Side-chain replacements in a minibinder against a bacterial CdiA-CT RNase A domain

The starting design is a 92-residue minibinder that lies with its β-strands against the target, a CdiA-CT RNase A domain-containing protein from Eubacteriales. All structures and outcomes here come from computational prediction, and no binding has been measured experimentally.

Target sequence: MDKNGGHIQQRHVGKSNEFLLNRAAKERLDATSFSNKRTATKAIQENIRKNADQISNWLNNPKANYPLTLETTHQYPIGYGVKTTSGVMRGKKLYPKASKNVTYDLTSSKVFIVKDPQMPNKYKIITAYPVID

Starting design: EKFLERKIFEDDDGKITLYIRVRVERLKNKIKVHVEILYDGEARSMDLEVDLDDDDDDNDFEFEVRPRREGKKPVRIRIRIEKNKIKIEKLN

Folding the sequences together gives this model.
């Protein structure tokens, strides 16, 4: 949490609209932010708690070598972001394009975890962010 | 009809350096595509809807995932969605 919490804060906590619009345009992927650090901590903890059975099953499955994506919906707003919209695909190529607008009052989160034998709980959080539906 | 494909790349120590998960839902006249990418400690996603002409069986798209750390290179990914399968290719 502490080291990866710094990475989440750098990219996904309290970011300006300009930062998110620029990031989404440059990377052509969704760019979102938790509203602030307190909200991010609360949302991540709730996400982990609500997915405890899924984490346990994944940890106990030796065939599950992939990162685990944890999703939940919260009963409160957690952040805002810029969605990458799809273009119309004609023929064989489509380039995703970032929206010019920020969507507010997001209520769902994703947390990504990987197995880590060196951690007491045997996993670590790689990143987390709010989800645009 | 729903399809799922994963691609995992690891370094020599067995640590995941790139992970891509693609989920496709094929409908009568469109496909819905959800992509999740984990690269350099960052996870990103996109959602696409593609309207299909009756004649189109293949759809692909390419994108670039930039690293968190400045010493790492961007990766270029191609996803090709065929009638019965999803192909994920790292181009570099």
């Amino acid at each position: 949490m502490d080291k990866n919490g710094g990475h989440i804060q750098q990219r996904h906590v309290g970011k300006s609209n300009e930062f998110l619009l620029n990031r989404a345009a440059k990377e052509r992927l969704d760019a979102t932010s938790f509203s602030n650090k307190r909200t991010a901590t609360k949302a991540i903890q709730e996400n982990i708690r609500k997915n405890a059975d899924q984490i346990s099953n994944w940890l106990n499955n030796p065939k599950a070598n992939y990162p685990l994506t944890l999703e939940t919906t919260h009963q409160y707003p957690i952040g805002y972001g810029v969605k990458t919209t799809s273009g119309v695909m004609r023929g064989k190529k489509l380039y995703p394009k970032a929206s010019k607008n920020v969507t507010y009052d997001l209520t769902s989160s994703k947390v990504f975890i990987v197995k880590d034998p060196q951690m007491p709980n045997k996993y670590k959080i790689i990143t987390a962010y709010p989800v645009i539906d | 009809e729903k399809f799922l494909e994963r691609k995992i790349f690891e370094d020599d120590d067995g640590k995941i350096t790139l992970y891509i998960r693609v989920r496709v839902e094929r409908l009568k006249n469109k496909i819905k595509v959800h992509v999740e990418i984990l690269y350099d400690g960052e996870a990103r996603s996109m959602d696409l809807e593609v309207d299909l002409d009756d004649d189109d069986d293949d759809n692909d798209f390419e994108f670039e995932v930039r690293p968190r750390r400045e010493g790492k290179k961007p990766v270029r990914i191609r996803i090709r969605i065929e009638k019965n399968k999803i192909k994920i290719e790292k181009l570099n």

The binder's fourth strand runs along the target, with backbone hydrogen bonds from Ser45 to target Asp30 and from Glu49 to target Ser86. Its first two strands rest on target Tyr66 and Pro67, its third reaches target Lys110, and its fifth meets target Met89, Lys93 and Leu94. Each trial replaces binder residues in the current lead, the best design so far, and is compared with it.

Trial 1. Arg6Tyr/Glu49Asp alters a first-strand residue that packs against target Tyr66 and the fourth-strand residue whose backbone bonds to target Ser86. The modelled interface is essentially unchanged, and the starting design remains the current lead. Tyr6 only grazes the target, while Asp49 keeps the hydrogen bond, as expected for a main-chain interaction.

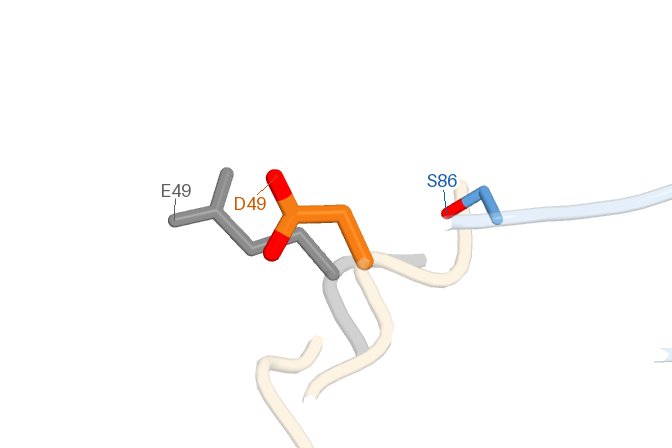
Glu49Asp beside target Ser86, with the old side chain in gray, the new one in orange and target residues in blue. Throughout, dashed lines are the polar contacts of just the one model drawn; the description keeps to bonds found in a majority of the models.

Trial 2. In Met46Ala/Asp60Gly, the fourth-strand methionine lies against target Leu29 and Pro96, and the loop aspartate against target Lys92. The modelled interface improves, and both replacements are carried forward. Ala46 still touches target Leu29, Gly60 forms a backbone hydrogen bond with target Leu94, and binder Phe63 now reaches target Leu29. Smaller residues may let the chains settle closer together, although neither replacement can be credited alone.

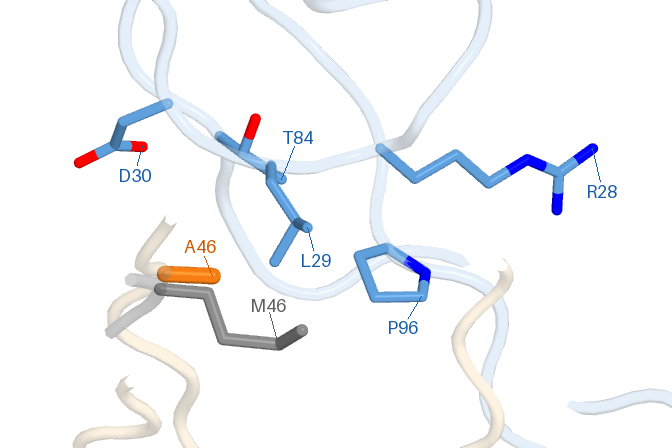
Met46Ala among target Arg28, Leu29, Asp30, Thr84 and Pro96.

Trial 3. Arg6Leu/Glu36Tyr removes the arginine on target Tyr66 and a third-strand glutamate that bridges to target Lys110, hydrogen-bonds to Thr69 and touches Phe112, close to the like-charged Glu71. The modelled interface deteriorates sharply, and the pair is dropped. No reliable pose emerges, so new contacts cannot be described. Trading a salt bridge for a bulky neutral ring is a plausible cause, but Leu6 may contribute.

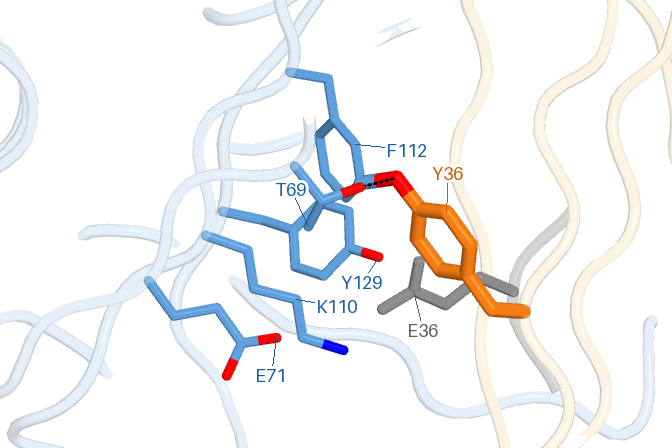
Glu36Tyr with target Thr69, Glu71, Lys110, Phe112 and Tyr129.

Trial 4. Glu10Asp shortens a first-strand side chain that just brushes target Asn65. The modelled interface holds level, and the current lead stands. Asp10 has no persistent partner on the target, suggesting that the original contact matters little.

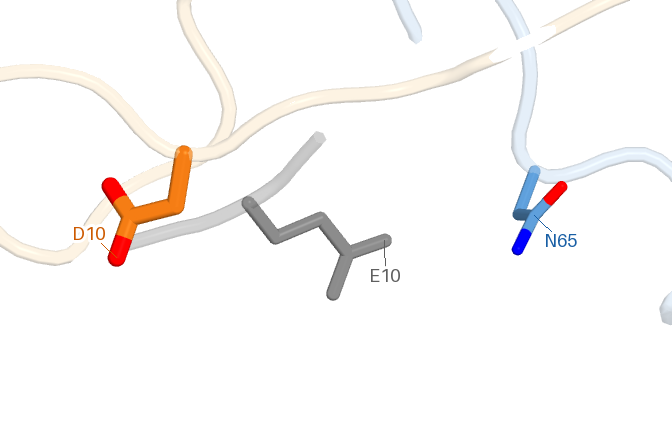
Glu10Asp near target Asn65.

Trial 5. Ser45Thr adds a methyl group where the fourth strand pairs with the backbone of target Asp30. The modelled interface deteriorates, so serine stays. Thr45 loses that hydrogen bond and only skims target Leu29, Asp30, Lys110 and Tyr129, while binder Arg44 comes near the like-charged target Arg11. A branch so close to the main chain probably hinders the pairing.

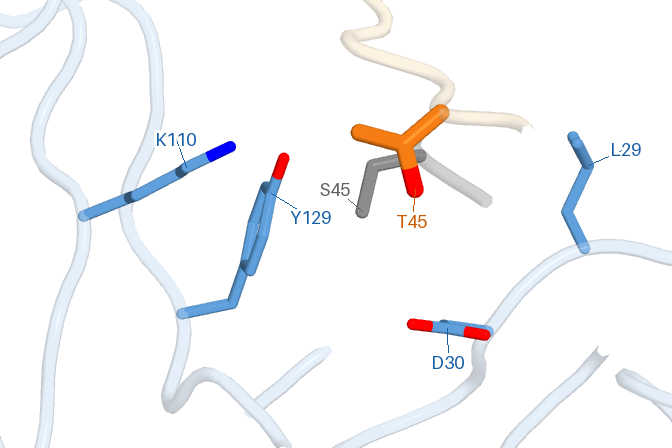
Ser45Thr with target Leu29, Asp30, Lys110 and Tyr129.

Trial 6. Ala43Leu/Val50Leu enlarges two fourth-strand residues: Ala43 sits against target Phe112 and Tyr129, and Val50 has no lasting contact in the current lead. Here the modelled interface deteriorates, and neither is kept. Leu43 retains both aromatic partners and adds target Thr127, while Leu50 barely reaches target Leu94. The contacts do not explain the loss, though leucine may crowd the space that alanine fills.

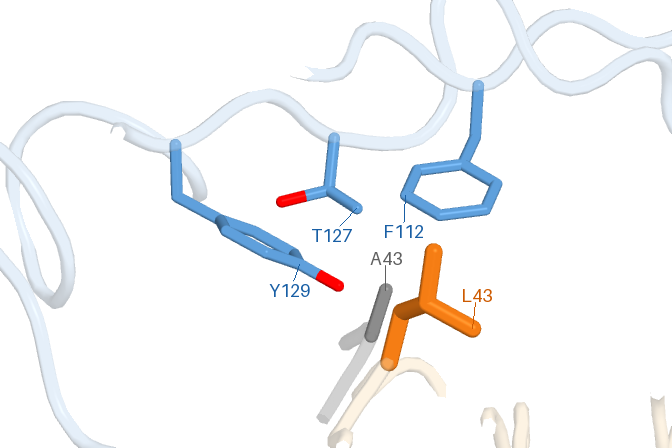
Ala43Leu against target Phe112, Thr127 and Tyr129.

Trial 7. Arg68Glu reverses the charge of a loop residue that hydrogen-bonds to target His7 and packs against both His7 and the positively charged Arg11. The modelled interface improves greatly, making this the current lead. Glu68 forms a salt bridge with target Lys15. Elsewhere, binder Asp40 gains a backbone hydrogen bond to target Arg11 and binder Tyr19 reaches target Phe112, although the bridge from binder Asp47 to target Lys83 is lost. The likely explanation is that repulsion gives way to attraction beside a basic patch.

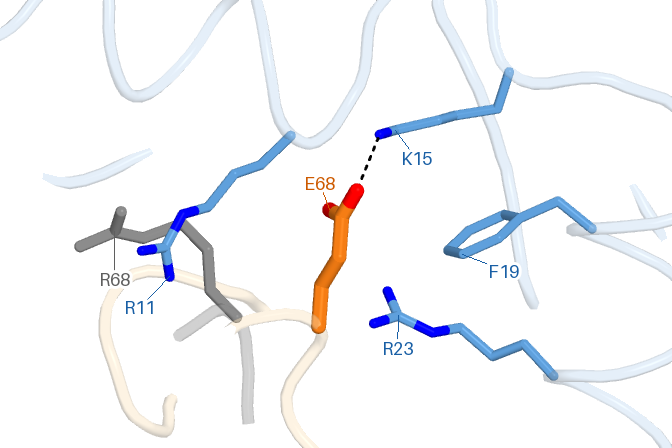
Arg68Glu with target Arg11, Lys15, Phe19 and Arg23, the old binder laid onto the new pose.

Trial 8. Leu48Glu/Val65Ile changes a fourth-strand leucine resting on target Leu94 and Pro96 and a fifth-strand valine in light contact with target Glu27 and Leu29. With this pair the modelled interface deteriorates, leaving the current lead in place. Glu48 keeps the leucine's partners and hydrogen-bonds to target Thr84, and Ile65 packs against target Leu29. However, binder Ile8, Ile16 and Tyr19 lose contacts with target Tyr66, Pro67 and Phe112, respectively. A carboxylate may be poorly suited to the nonpolar patch, but its effect is not isolated.

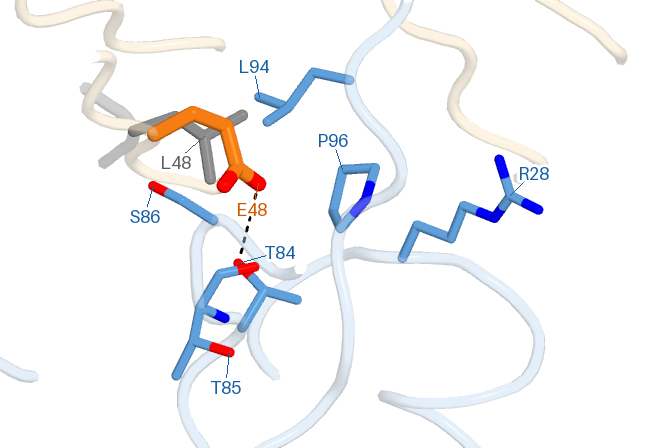
Leu48Glu among target Arg28, Thr84, Thr85, Ser86, Leu94 and Pro96.

Trial 9. Ser45Pro/Phe63Tyr replaces the serine paired with target Asp30 and a fifth-strand phenylalanine packed against target Arg28, Leu29 and Pro96. A large deterioration of the modelled interface follows, and both are discarded. The pose shifts: Pro45 lies on target Phe112, Thr127 and Tyr129, Tyr63 lies on target Leu94 and Pro96, and binder Asp40 loses its bonds to target Arg11. Proline has no amide hydrogen and fits strands badly, so it plausibly breaks the pairing, though the tyrosine may share responsibility.

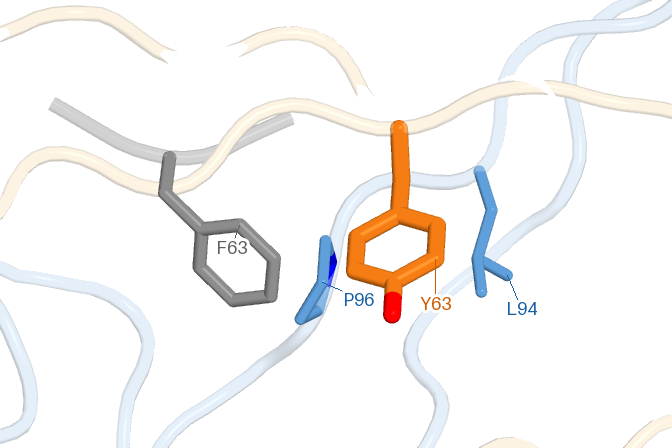
Phe63Tyr with target Leu94 and Pro96, the old binder laid onto the new pose.

Trial 10. Asn84Gly removes a loop side chain that makes no consistent contact with the target. The modelled interface neither improves nor deteriorates, and the replacement is not adopted. Gly84 is equally uninvolved, which probably explains the result, and the loss of packing between binder Glu36 and target Lys110 has no evident cost.

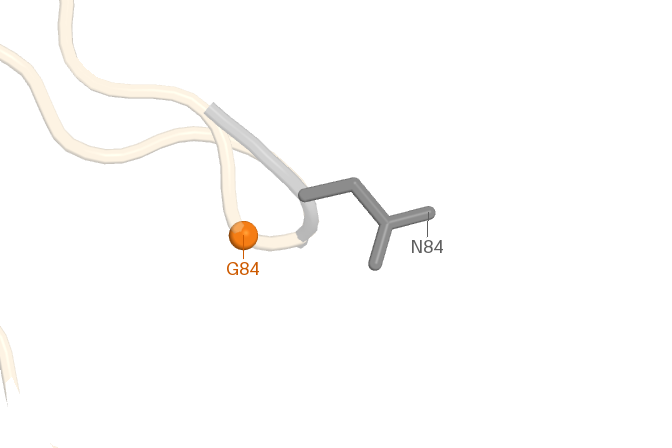
Asn84Gly, with no target residue close enough to be drawn.

Trial 11. Phe63Leu/Glu68Met replaces the ring on target Arg28, Leu29 and Pro96, together with the glutamate bridged to target Lys15. The modelled interface deteriorates severely, so the current lead is retained. Leu63 keeps target Leu29 and Pro96, and Met68 packs against target Arg11, Phe19 and Arg23. The bridge to Lys15 disappears, as does that from binder Asp40 to target Arg11. In light of trial 7, losing the negative charge is the likelier cause, and nonpolar packing seems a poor substitute.

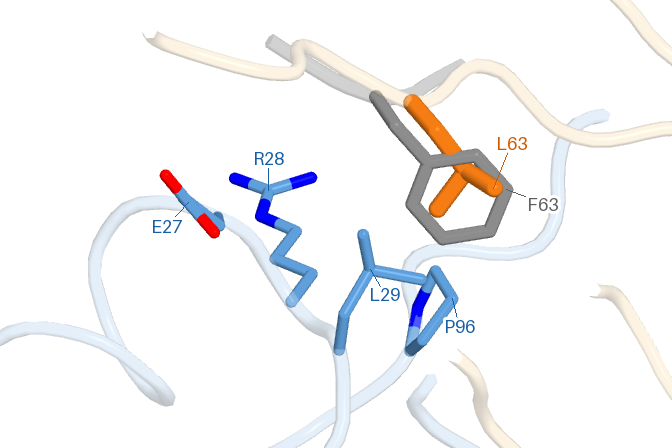
Phe63Leu with target Glu27, Arg28, Leu29 and Pro96.

Trial 12. Leu48Met/Phe63Val alters the leucine on target Leu94 and Pro96 and the phenylalanine on target Arg28, Leu29 and Pro96. No appreciable change in the modelled interface results, and the pair is set aside. Met48 keeps both partners and adds target Ser86. Val63 touches only target Leu29, while binder Phe61 moves onto target Pro96. The ring at position 63 thus appears dispensable here, which further points to Glu68Met in trial 11.

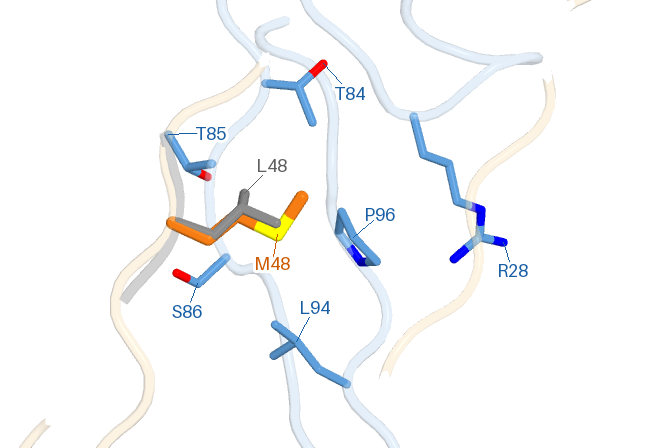
Leu48Met among target Arg28, Thr84, Thr85, Ser86, Leu94 and Pro96.

Trial 13. Arg6Gln/Gly60Asp changes the arginine on target Tyr66 and restores the original residue in the loop, where glycine now forms backbone bonds with target Lys92 and Leu94. The modelled interface stays about the same, as does the current lead. Gln6 still rests on target Tyr66, and Asp60 keeps the backbone bonds while touching target Lys93. Those bonds evidently do not need glycine, hinting that Met46Ala mattered more in trial 2.

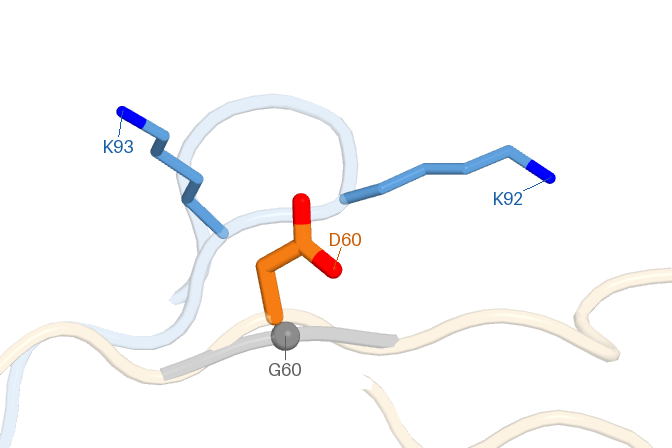
Gly60Asp beside target Lys92 and Lys93.

Trial 14. Glu49Asp/Pro67Ala shortens the residue whose backbone bonds to target Ser86 and removes a fifth-strand proline that grazes target Arg23. The modelled interface improves, and both enter the current lead. Asp49 keeps its bond, and Ala67 lightly touches target Glu27. Binder Val35, Glu36 and Ser45 gain contacts with target Leu29, Thr69 and Tyr129, respectively, while binder Gly41 and Ala43 lose backbone bonds. Since Glu49Asp accompanied no gain in trial 1, relief of proline's backbone constraint is the more plausible source, though Pro67Ala is not tested alone.

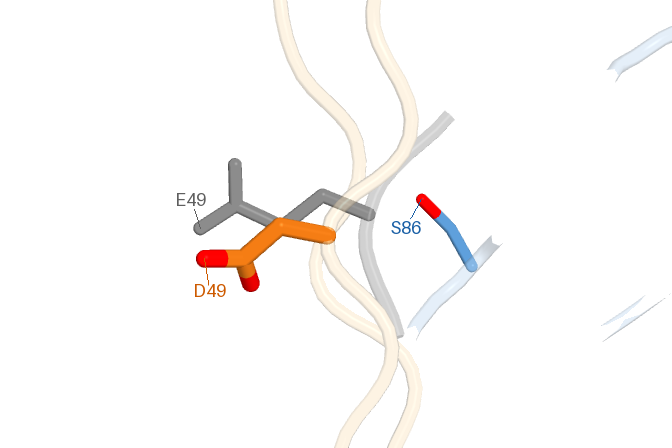
Glu49Asp next to target Ser86.

Trial 15. Glu25Asp/Ser45Glu changes a second-strand residue with no stable target contact and the serine bonded to target Asp30 and Tyr129. The modelled interface deteriorates, and the current lead is kept. Asp25 remains out of contact. Glu45 preserves both hydrogen bonds and bridges to target Lys110, but sits near the like-charged Asp30, and binder His34 loses its bond to target Lys110. This trial alone cannot assign the loss to either replacement.

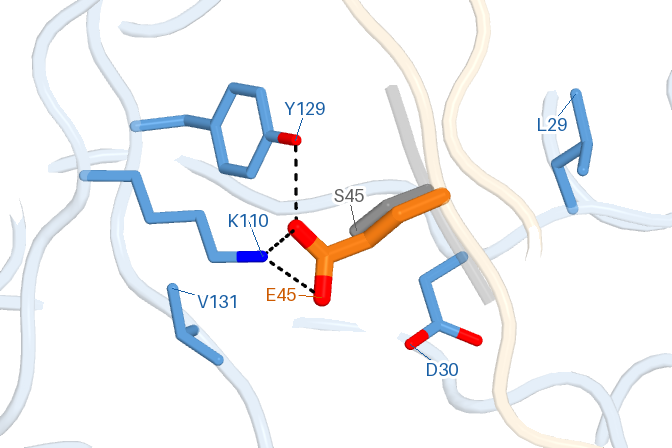
Ser45Glu with target Leu29, Asp30, Lys110, Tyr129 and Val131.

Trial 16. Ser45Glu alone replaces the same serine, bonded to target Asp30 and Tyr129. The modelled interface is about equal to that of the current lead, which stands. Glu45 again keeps both bonds and bridges to target Lys110, a gain perhaps offset by repulsion from target Asp30 and the lost bonds of binder His34 and Glu36. The decline in trial 15 therefore seems to involve Glu25Asp, for reasons its contacts do not reveal.

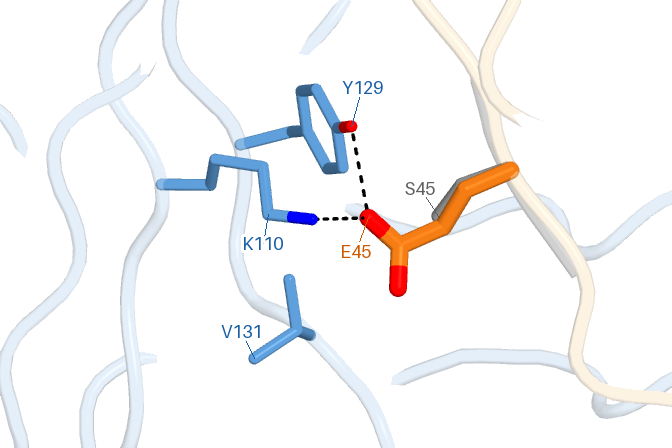
Ser45Glu with target Lys110, Tyr129 and Val131.

The best design overall comes from trial 14 and carries Met46Ala/Glu49Asp/Asp60Gly/Pro67Ala/Arg68Glu. Its interface is confidently predicted and greatly improved over the start.

Final design: EKFLERKIFEDDDGKITLYIRVRVERLKNKIKVHVEILYDGEARSADLDVDLDDDDDDNGFEFEVRAEREGKKPVRIRIRIEKNKIKIEKLN

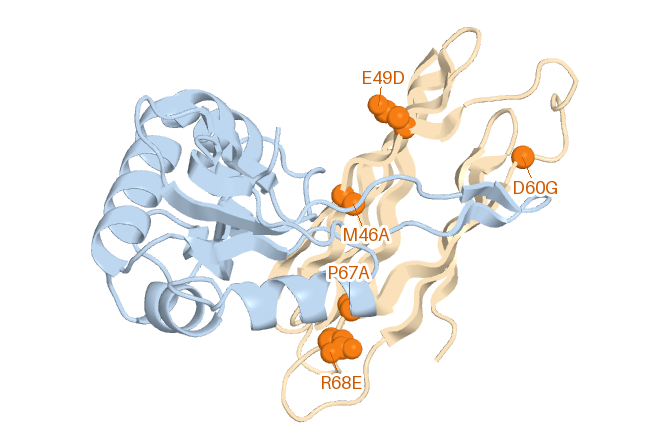
The whole final complex, with the target in pale blue, the binder in pale orange and side chains that differ from the start as orange spheres.

Against this target, the predictions favor a binder anchored by its main chain: position 45 to target Asp30, position 49 to target Ser86, position 62 to target Lys92 and Leu94, and position 66 to target Glu27. Serine suits position 45 and unbranched glutamate is tolerated, whereas threonine and probably proline should be avoided. Alanine appears in the favored design at positions 43, 46 and 67. Nonpolar residues at binder positions 48, 61 and 63 cover the patch around target Leu94 and Pro96, with some latitude in size, and binder Ile8, Ile16 and Tyr19 cover target Tyr66 and Pro67.

The predictions also favor complementary charges, with binder Glu36 facing target Lys110, binder Glu42 facing target Arg23 and binder Arg44 facing target Glu27. The clearest preference is for glutamate over arginine at position 68, near the target's basic patch. In the final model Glu68 contacts target Glu27 rather than Lys15, so its benefit may come from the local charge more than from one salt bridge. Designs with methionine at 68, tyrosine at 36, leucine at 43 or glutamate at 48 are all disfavored, although each was tested alongside a second replacement.